# Editing a nanobody against a DsrE family protein

The nanobody covers a patch of its target, a DsrE family protein from Sphingosinicellaceae, where two helices end and turn into loops. The patch offers alanine and leucine side chains, exposed backbone and a glutamate.

Target sequence: MPGLLLIVTDTGGERFNAAMELAAATAALGRPVALLLRGPAILDLARKPVADALSTLHELGAHIAACQTAMATHHLAADQLPDGVEPLGMIAFLSGRSDWQTLLI

Starting nanobody: DVQLVESGGGLVHPGGSLRLSCAASGRGVRIYPMGWFRQAPGKDREFVAAITRRGRKTYYADSVQGRFTISRDNDKNSVYLQMNSLKPEDTAVYYCAAYGTSIYSSRGEFKRYWGRGTQVTVSS

Structure prediction before any mutation:
């Protein structure tokens, strides 16, 4: 079943808020949702608006990942990730999802 | 390995109320968000309501917003749908569902489980 795949580059502003609303609705409707934070966006995992949005998606059954390259660049260890966020490389994250709807935000 | 059994359906007059229950069992039953879907004769199965794994947020189709309330009791592994102000258009088989990406899968494999359904008939 094709799902919704989000690659998050920026957690600021209305575009991120709208993407989180879309992802939550998609998951609630019973479709697969996967989200990867990459680059400097992984530094925002501790910010409350971001953490709250991701917690909601995790509770709705979304797959949430932090880019391993970004973690290495910013010295973020796996044990520093919030519950429900796994370290994963971009290739592994995309594997088997070529027919999904992809949004870069 | 999640099993879902719905109950509480029946015949009710317009304006009436019913409370549906869904008993969940099996491995990992508490790790899924849960929802209700319905299917009227000759129509596709449609979304009614969903509730997050811990019950902190709820979602509703526009057609039932304000009339239906989804809730869950994780101690009893049960999900409920309180249906008020029922209309003939609500007549359908109602299905409980559990679905989401398994947090124990290395790739986050999506799973979906359905109950057998319970008939709700709203008629004069």
């Amino acid at each position: 079943m094709p799902g919704l795949l989000l690659i998050v580059t920026d957690t600021g502003g209305e575009r991120f808020n709208a993407a989180m609303e879309l992802a939550a609705a998609t998951a609630a409707l019973g479709r697969p949702v996967a989200l990867l934070l990459r680059g400097p966006a992984i530094l925002d995992l501790a910010r409350k608006p971001v953490a709250d949005a991701l917690s909601t998606l995790h509770e709705l059954g979304a797959h949430i990942a932090a880019c391993q390259t970004a973690m290495a660049t910013h010295h973020l260890a796996a044990d520093q990730l919030p519950d429900g966020v796994e370290p994963l490389g971009m290739i592994a994250f995309l594997s088997g999802r070529s027919d999904w709807q992809t949004l870069l935000i | 390995d999640v099993q879902l059994v719905e109950s509480g359906g029946g015949l009710v007059h317009p304006g009436g109320s019913l409370r549906l229950s869904c008993a969940a069992s099996g491995r990992g039953v508490r790790i899924y968000p849960m929802g209700w879907f319905r299917q009227a004769p000759g129509k596709d199965r449609e979304f009614v309501a969903a509730i997050t794994r811990r019950g902190r947020k709820t979602y509703y189709a526009d057609s039932v917003q304000g009339r239906f309330t989804i809730s869950r009791d994780n101690d009893k592994n049960s999900v409920y749908l309180q249906m008020n102000s029922l209309k003939p258009e609500d007549t359908a088989v109602y299905y409980c569902a559990a679905y989401g990406t398994s947090i124990y899968s290395s790739r986050g494999e999506f799973k979906r489980y359905w109950g057998r359904g319970t008939q709700v008939t709203v008629s004069s």

All structures and binding outcomes here are predicted, and none is measured. Numbering runs sequentially along each chain, without an antibody scheme. Each variant edits the template, meaning the best nanobody so far, and is compared with it. CDR1, CDR2 and CDR3 are the nanobody's binding loops.

## R53I, Y59H and R107W

In CDR2, R53 hydrogen-bonds to target H58 and E59, while Y59 rests on target A28 and L60. In CDR3, R107 bonds to the backbone of target S95. The calculation strongly disfavors replacing all three. It finds no reliable binding position, so the cause cannot be traced to one contact.

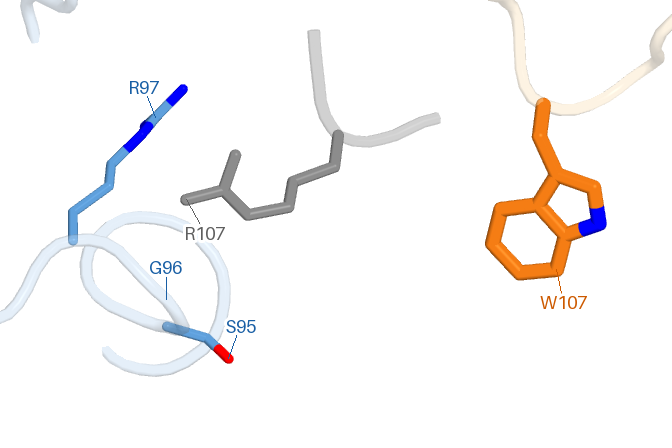
R107W, overlaid on the template's pose, with the old side chain gray, the new one orange and target S95, G96 and R97 blue. The close-ups each come from a single predicted structure, whose polar contacts are dashed; a bond that most other predictions lack is treated as absent in the text.

## R53G and R107L

Glycine removes the R53 side chain from target H58 and E59, and leucine removes a positive charge near target R97. Predicted binding is much weaker. G53 keeps only the backbone bond to E59, and L107 grazes R97. The lost arginine contacts probably outweigh any relief of charge repulsion.

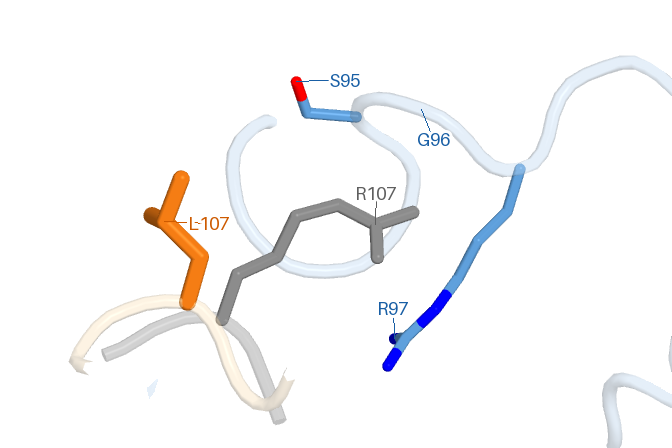
R107L beside target S95, G96 and R97.

## T52N, R53Y and I103V

T52 in CDR2 bonds to target E59 and lies against E59 and L60. Its neighbor R53 also holds E59, while I103 in CDR3 has no lasting contact. This variant is a far poorer predicted binder. It has no dependable placement, perhaps because the new side chains fit the helix end badly.

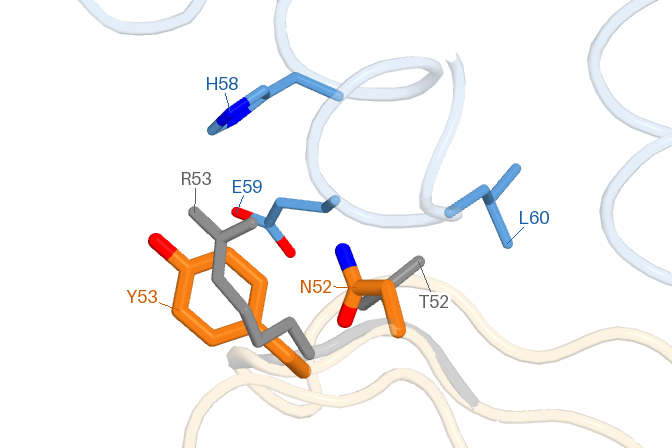
R53Y and T52N, overlaid on the template's pose, near target H58, E59 and L60.

## P33W, R56E and F110L

P33 in CDR1 sits on target L60 and G61, R56 in CDR2 brushes target E59, and F110 in CDR3 covers target R31 and P32. The edits are heavily disfavored by the calculation, and the complex is uncertain. Tryptophan may crowd the site, and glutamate may repel E59.

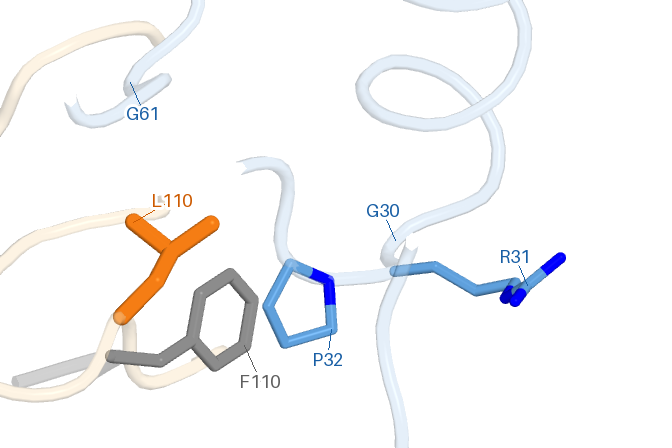
F110L beside target G30, R31 and P32.

## P33V, T52K and R53H

The three original residues together cover target H58 through G61. Predicted binding becomes far weaker. With no settled arrangement to inspect, disruption at this helix end is only an inference.

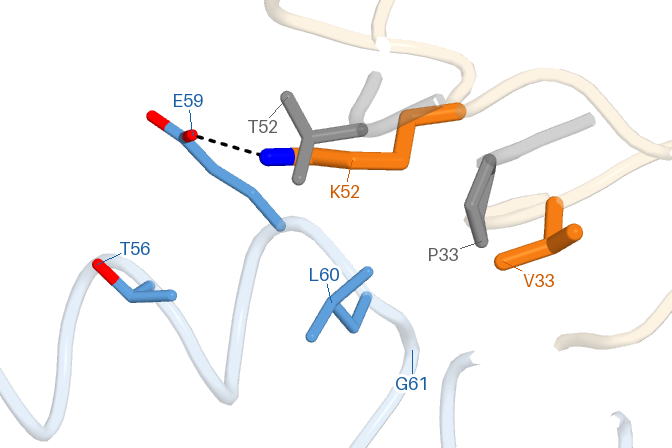
T52K and P33V near target E59, L60 and G61.

## T58S, S106G and R107T

T58 in CDR2 has no regular partner. In CDR3, S106 skims target E86 and R107 bonds to target S95. Predicted binding is about the same, and the edits are not kept.

None of the new residues holds the target, and binder R53 loses a hydrogen bond to target H58. These contacts therefore seem dispensable, which points to R53G as the likelier problem in its pairing with R107L.

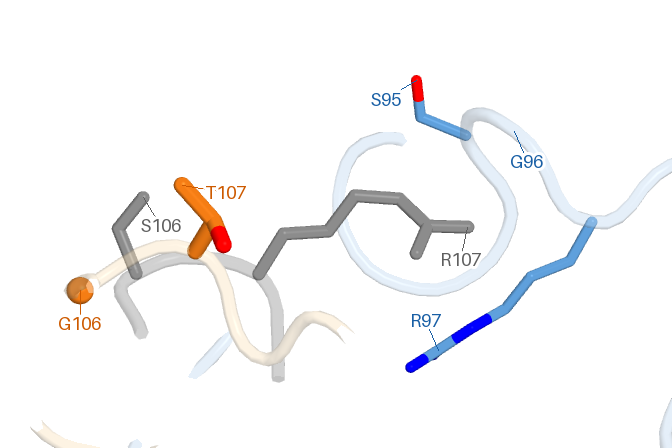
R107T and S106G near target S95, G96 and R97.

## P33K, A50Y and Y59V

P33 touches target L60 and G61, A50 in CDR2 touches target A28, and Y59 spans A28 and L60. The result is a much poorer predicted binder, with no trustworthy pose. Added charge and bulk, along with the loss of the ring at 59, plausibly spoil a close nonpolar fit.

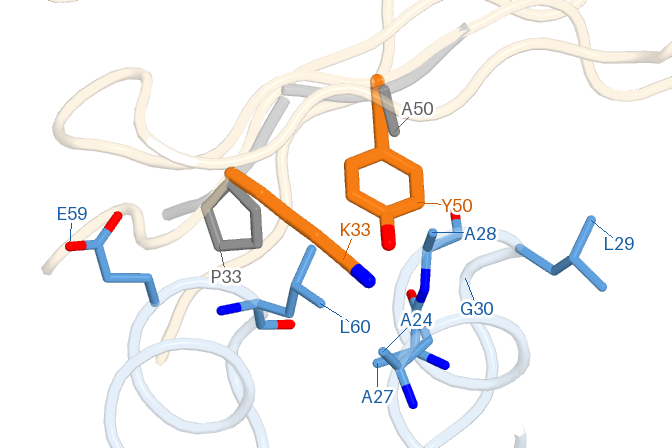
P33K and A50Y, overlaid on the template's pose, near target A28, L29 and L60.

## F110Y and R112Q

In CDR3, F110 lies on target R31 and P32, and R112 bonds to the backbone of target G30. The calculation favors this variant, which becomes the template.

Y110 preserves the ring contacts and adds a hydrogen bond to the G30 backbone, while Q112 retains the bond arginine made. The added hydroxyl may explain the gain, although less positive charge near target R31 could also help.

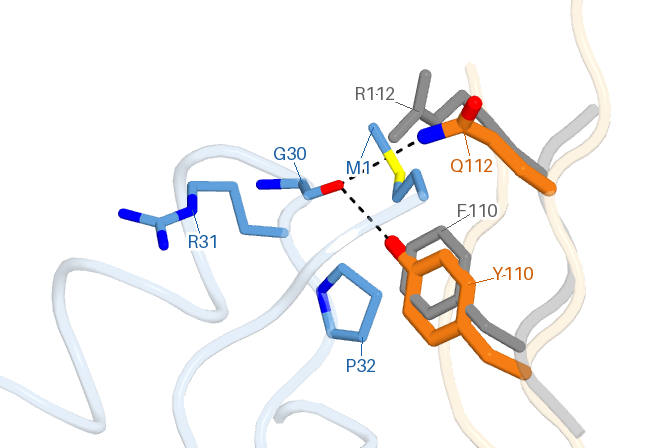
F110Y and R112Q beside target G30, R31 and P32.

## T101V, Y110T and Q112F

T101 in CDR3 bonds to the backbone of target G61, as Y110 and Q112 do to that of target G30. Predicted binding is much weaker, and no convincing complex emerges. Valine and phenylalanine lack hydrogen-bonding side chains, and threonine lacks tyrosine's reach, so the target's backbone probably loses partners.

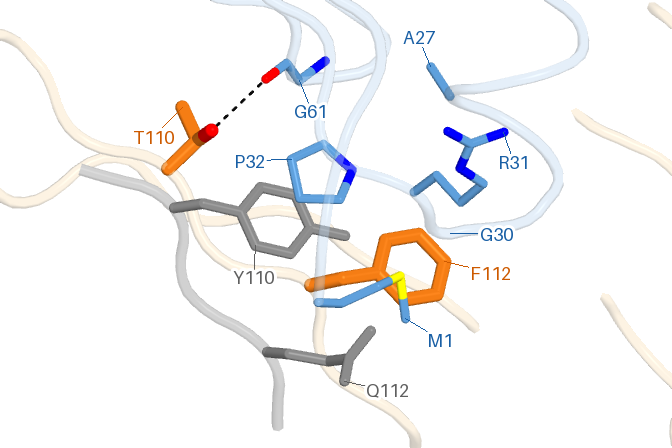
Y110T and Q112F near target G30, R31 and P32.

## R54S, K57S and G108A

In the template's CDR2, R54 forms a salt bridge with target E59 and K57 bonds to target T56. G108 in CDR3 only just reaches target H63 and R97. The calculation shows no real preference, so the template stays.

S54 hydrogen-bonds to E59, S57 lets go of T56, A108 meets H63, and Y110 gains contact with target M1. Gains and losses may cancel.

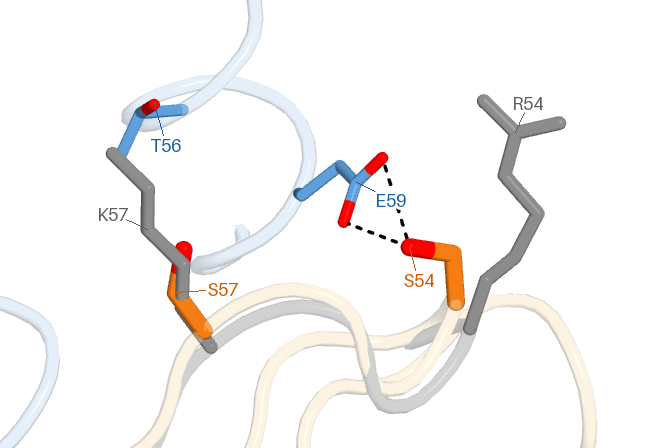
R54S and K57S beside target T56 and E59.

## I31N, P33A and Y99W

I31 in CDR1 makes no consistent contact, and P33 rests on target L60 and G61. Y99 in CDR3 touches target A28 and G30 and bonds to the A28 backbone. This is a better predicted binder, and all three edits carry forward.

W99 keeps the packing and now bonds to the backbone of target A27 and L60, linking both helix ends. A33 still touches L60, and N31 has no steady partner. The larger ring, perhaps accommodated by alanine, is a plausible contributor, but no variant isolates it.

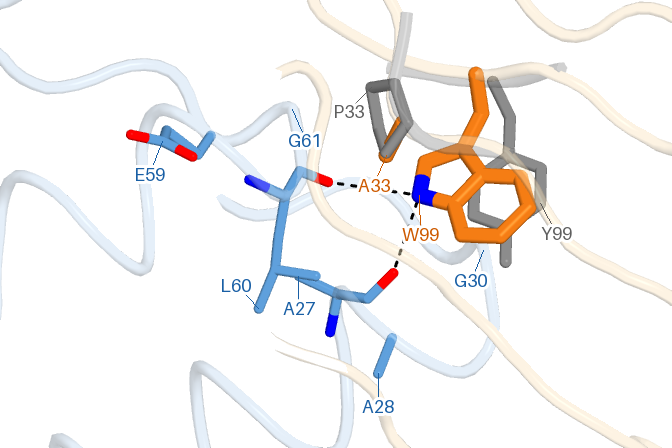
Y99W and P33A among target A27, A28, G30 and L60.

## R54S, S102I and G108A

R54 pairs with target E59, S102 in CDR3 has no stable contact, and G108 grazes target H63 and R97. Predicted binding is stronger, making this the new template.

S54 bonds to E59 through both backbone and side chain, and A108 rests on H63. I102 makes no steady contact itself, but binder I103 now settles on target H63 and E86. Since R54S and G108A bring no net gain alongside K57S, the difference may lie in I102 shaping the loop, in keeping K57, or in the newer template.

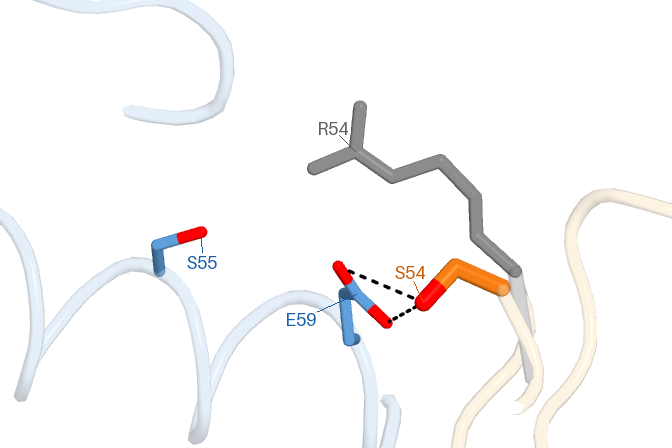
R54S beside target S55 and E59.

## R53P, S54A and A108V

R53 and S54 both hydrogen-bond to target E59, and A108 touches target H63. The variant is strongly disfavored by the calculation. Binder positions 52, 53 and 54 all lose their bonds to E59, while V108 still meets H63. Proline has no backbone NH and alanine no hydroxyl, which likely dismantles this network.

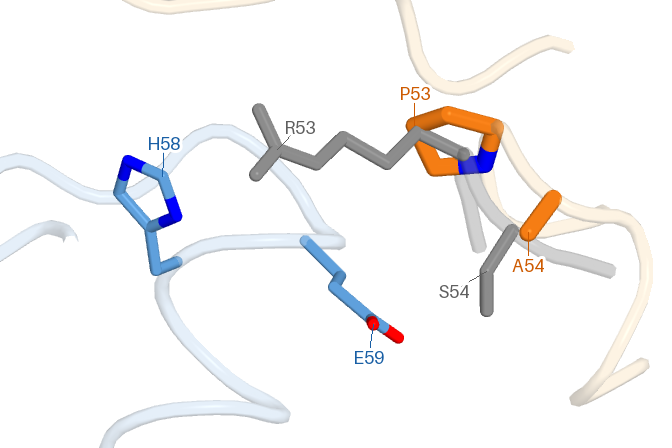
R53P and S54A beside target H58 and E59.

## A33Y, R53H and T101W

A33 contacts target L60, R53 holds target E59, and T101 bonds to target G61 while leaning on H63. With rings at all three positions, predicted binding is far weaker. The nanobody cannot be placed reliably, possibly because these close contacts leave too little room.

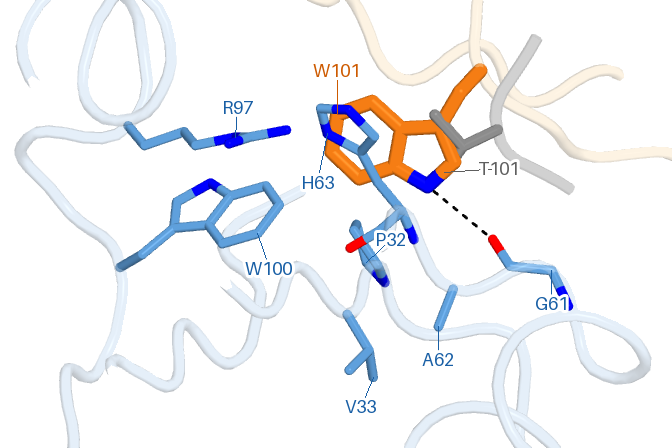
T101W near target P32, G61, A62 and H63.

## T52V and G100S

T52 bonds to target E59 and packs against E59 and L60, while G100 in CDR3 brushes target G61. Predicted binding is essentially unchanged, and the template is retained. V52 keeps the packing without the hydrogen bond, and S100 remains marginal. Valine resembles threonine in shape, suggesting that fit matters more here than the hydroxyl.

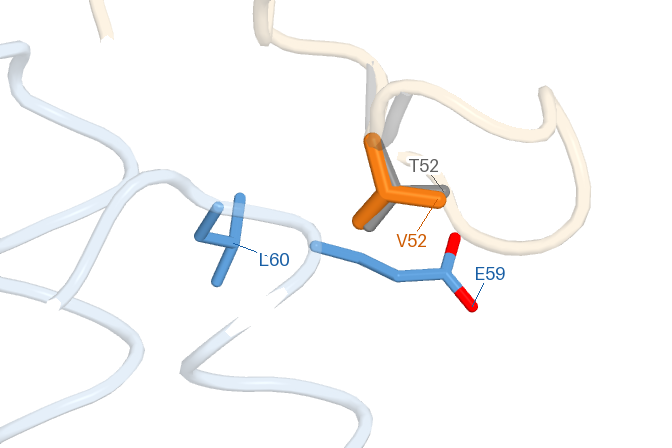
T52V against target E59 and L60.

## T101S, Y110R and Q112E

T101 engages target G61 and H63. Y110 covers target R31 and P32 and, like Q112, bonds to target G30. The variant is a far poorer predicted binder.

S101 keeps threonine's contacts. R110 retains the G30 bond but no longer lies on R31, and E112 loses its bond. The trouble thus seems to lie at this target loop, where arginine may be repelled by R31 and glutamate cannot donate a hydrogen bond to a backbone carbonyl.

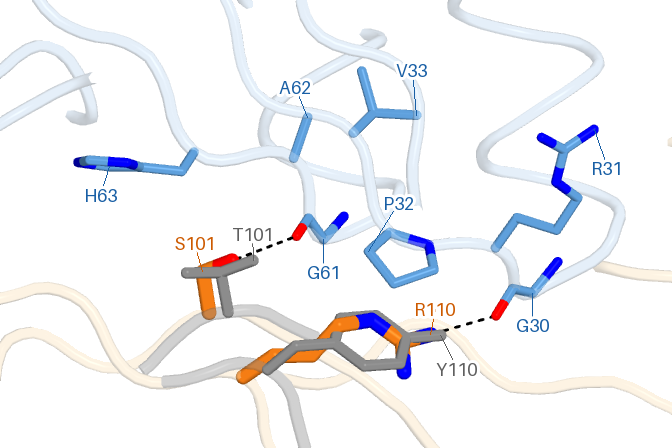
T101S and Y110R near target G30, R31, P32, G61 and H63.

## The final design and what the target wants

The best design carries I31N, P33A, R54S, Y99W, S102I, G108A, F110Y and R112Q. Its predicted binding is much stronger than that of the starting nanobody, and its interface is modelled with confidence.

Final nanobody: DVQLVESGGGLVHPGGSLRLSCAASGRGVRNYAMGWFRQAPGKDREFVAAITRSGRKTYYADSVQGRFTISRDNDKNSVYLQMNSLKPEDTAVYYCAAWGTIIYSSRAEYKQYWGRGTQVTVSS

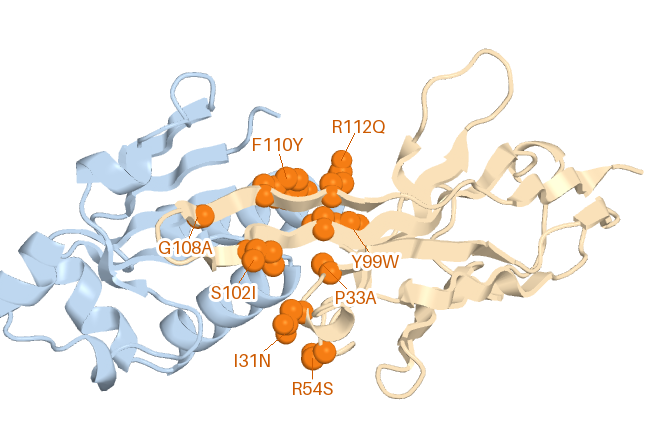
The final complex, with the target pale blue, the binder pale orange and side chains that differ from the start as orange spheres.

The predictions favor a close nonpolar fit over target A28, L29 and L60. The binder supplies it with small residues at 33 and 50, aromatic Y59 and W99, and framework F37 and F47. Around target E59, they favor a compact branched residue at 52, arginine at 53 with its backbone bond intact, and a hydrogen-bond donor at 54, with binder R56 adding a salt bridge.

Exposed target backbone is best met by the polar groups of binder W99, T101, Y110 and Q112, while nonpolar I103 and A108 cover target H63. The contacts of binder R107 appear optional.

The predictions argue against bulk at 33, 50 and 101, replacement of R53, loss of the ring at 110, and acidic residues at 56 or 112. Because every variant combines edits, each of these preferences remains an inference.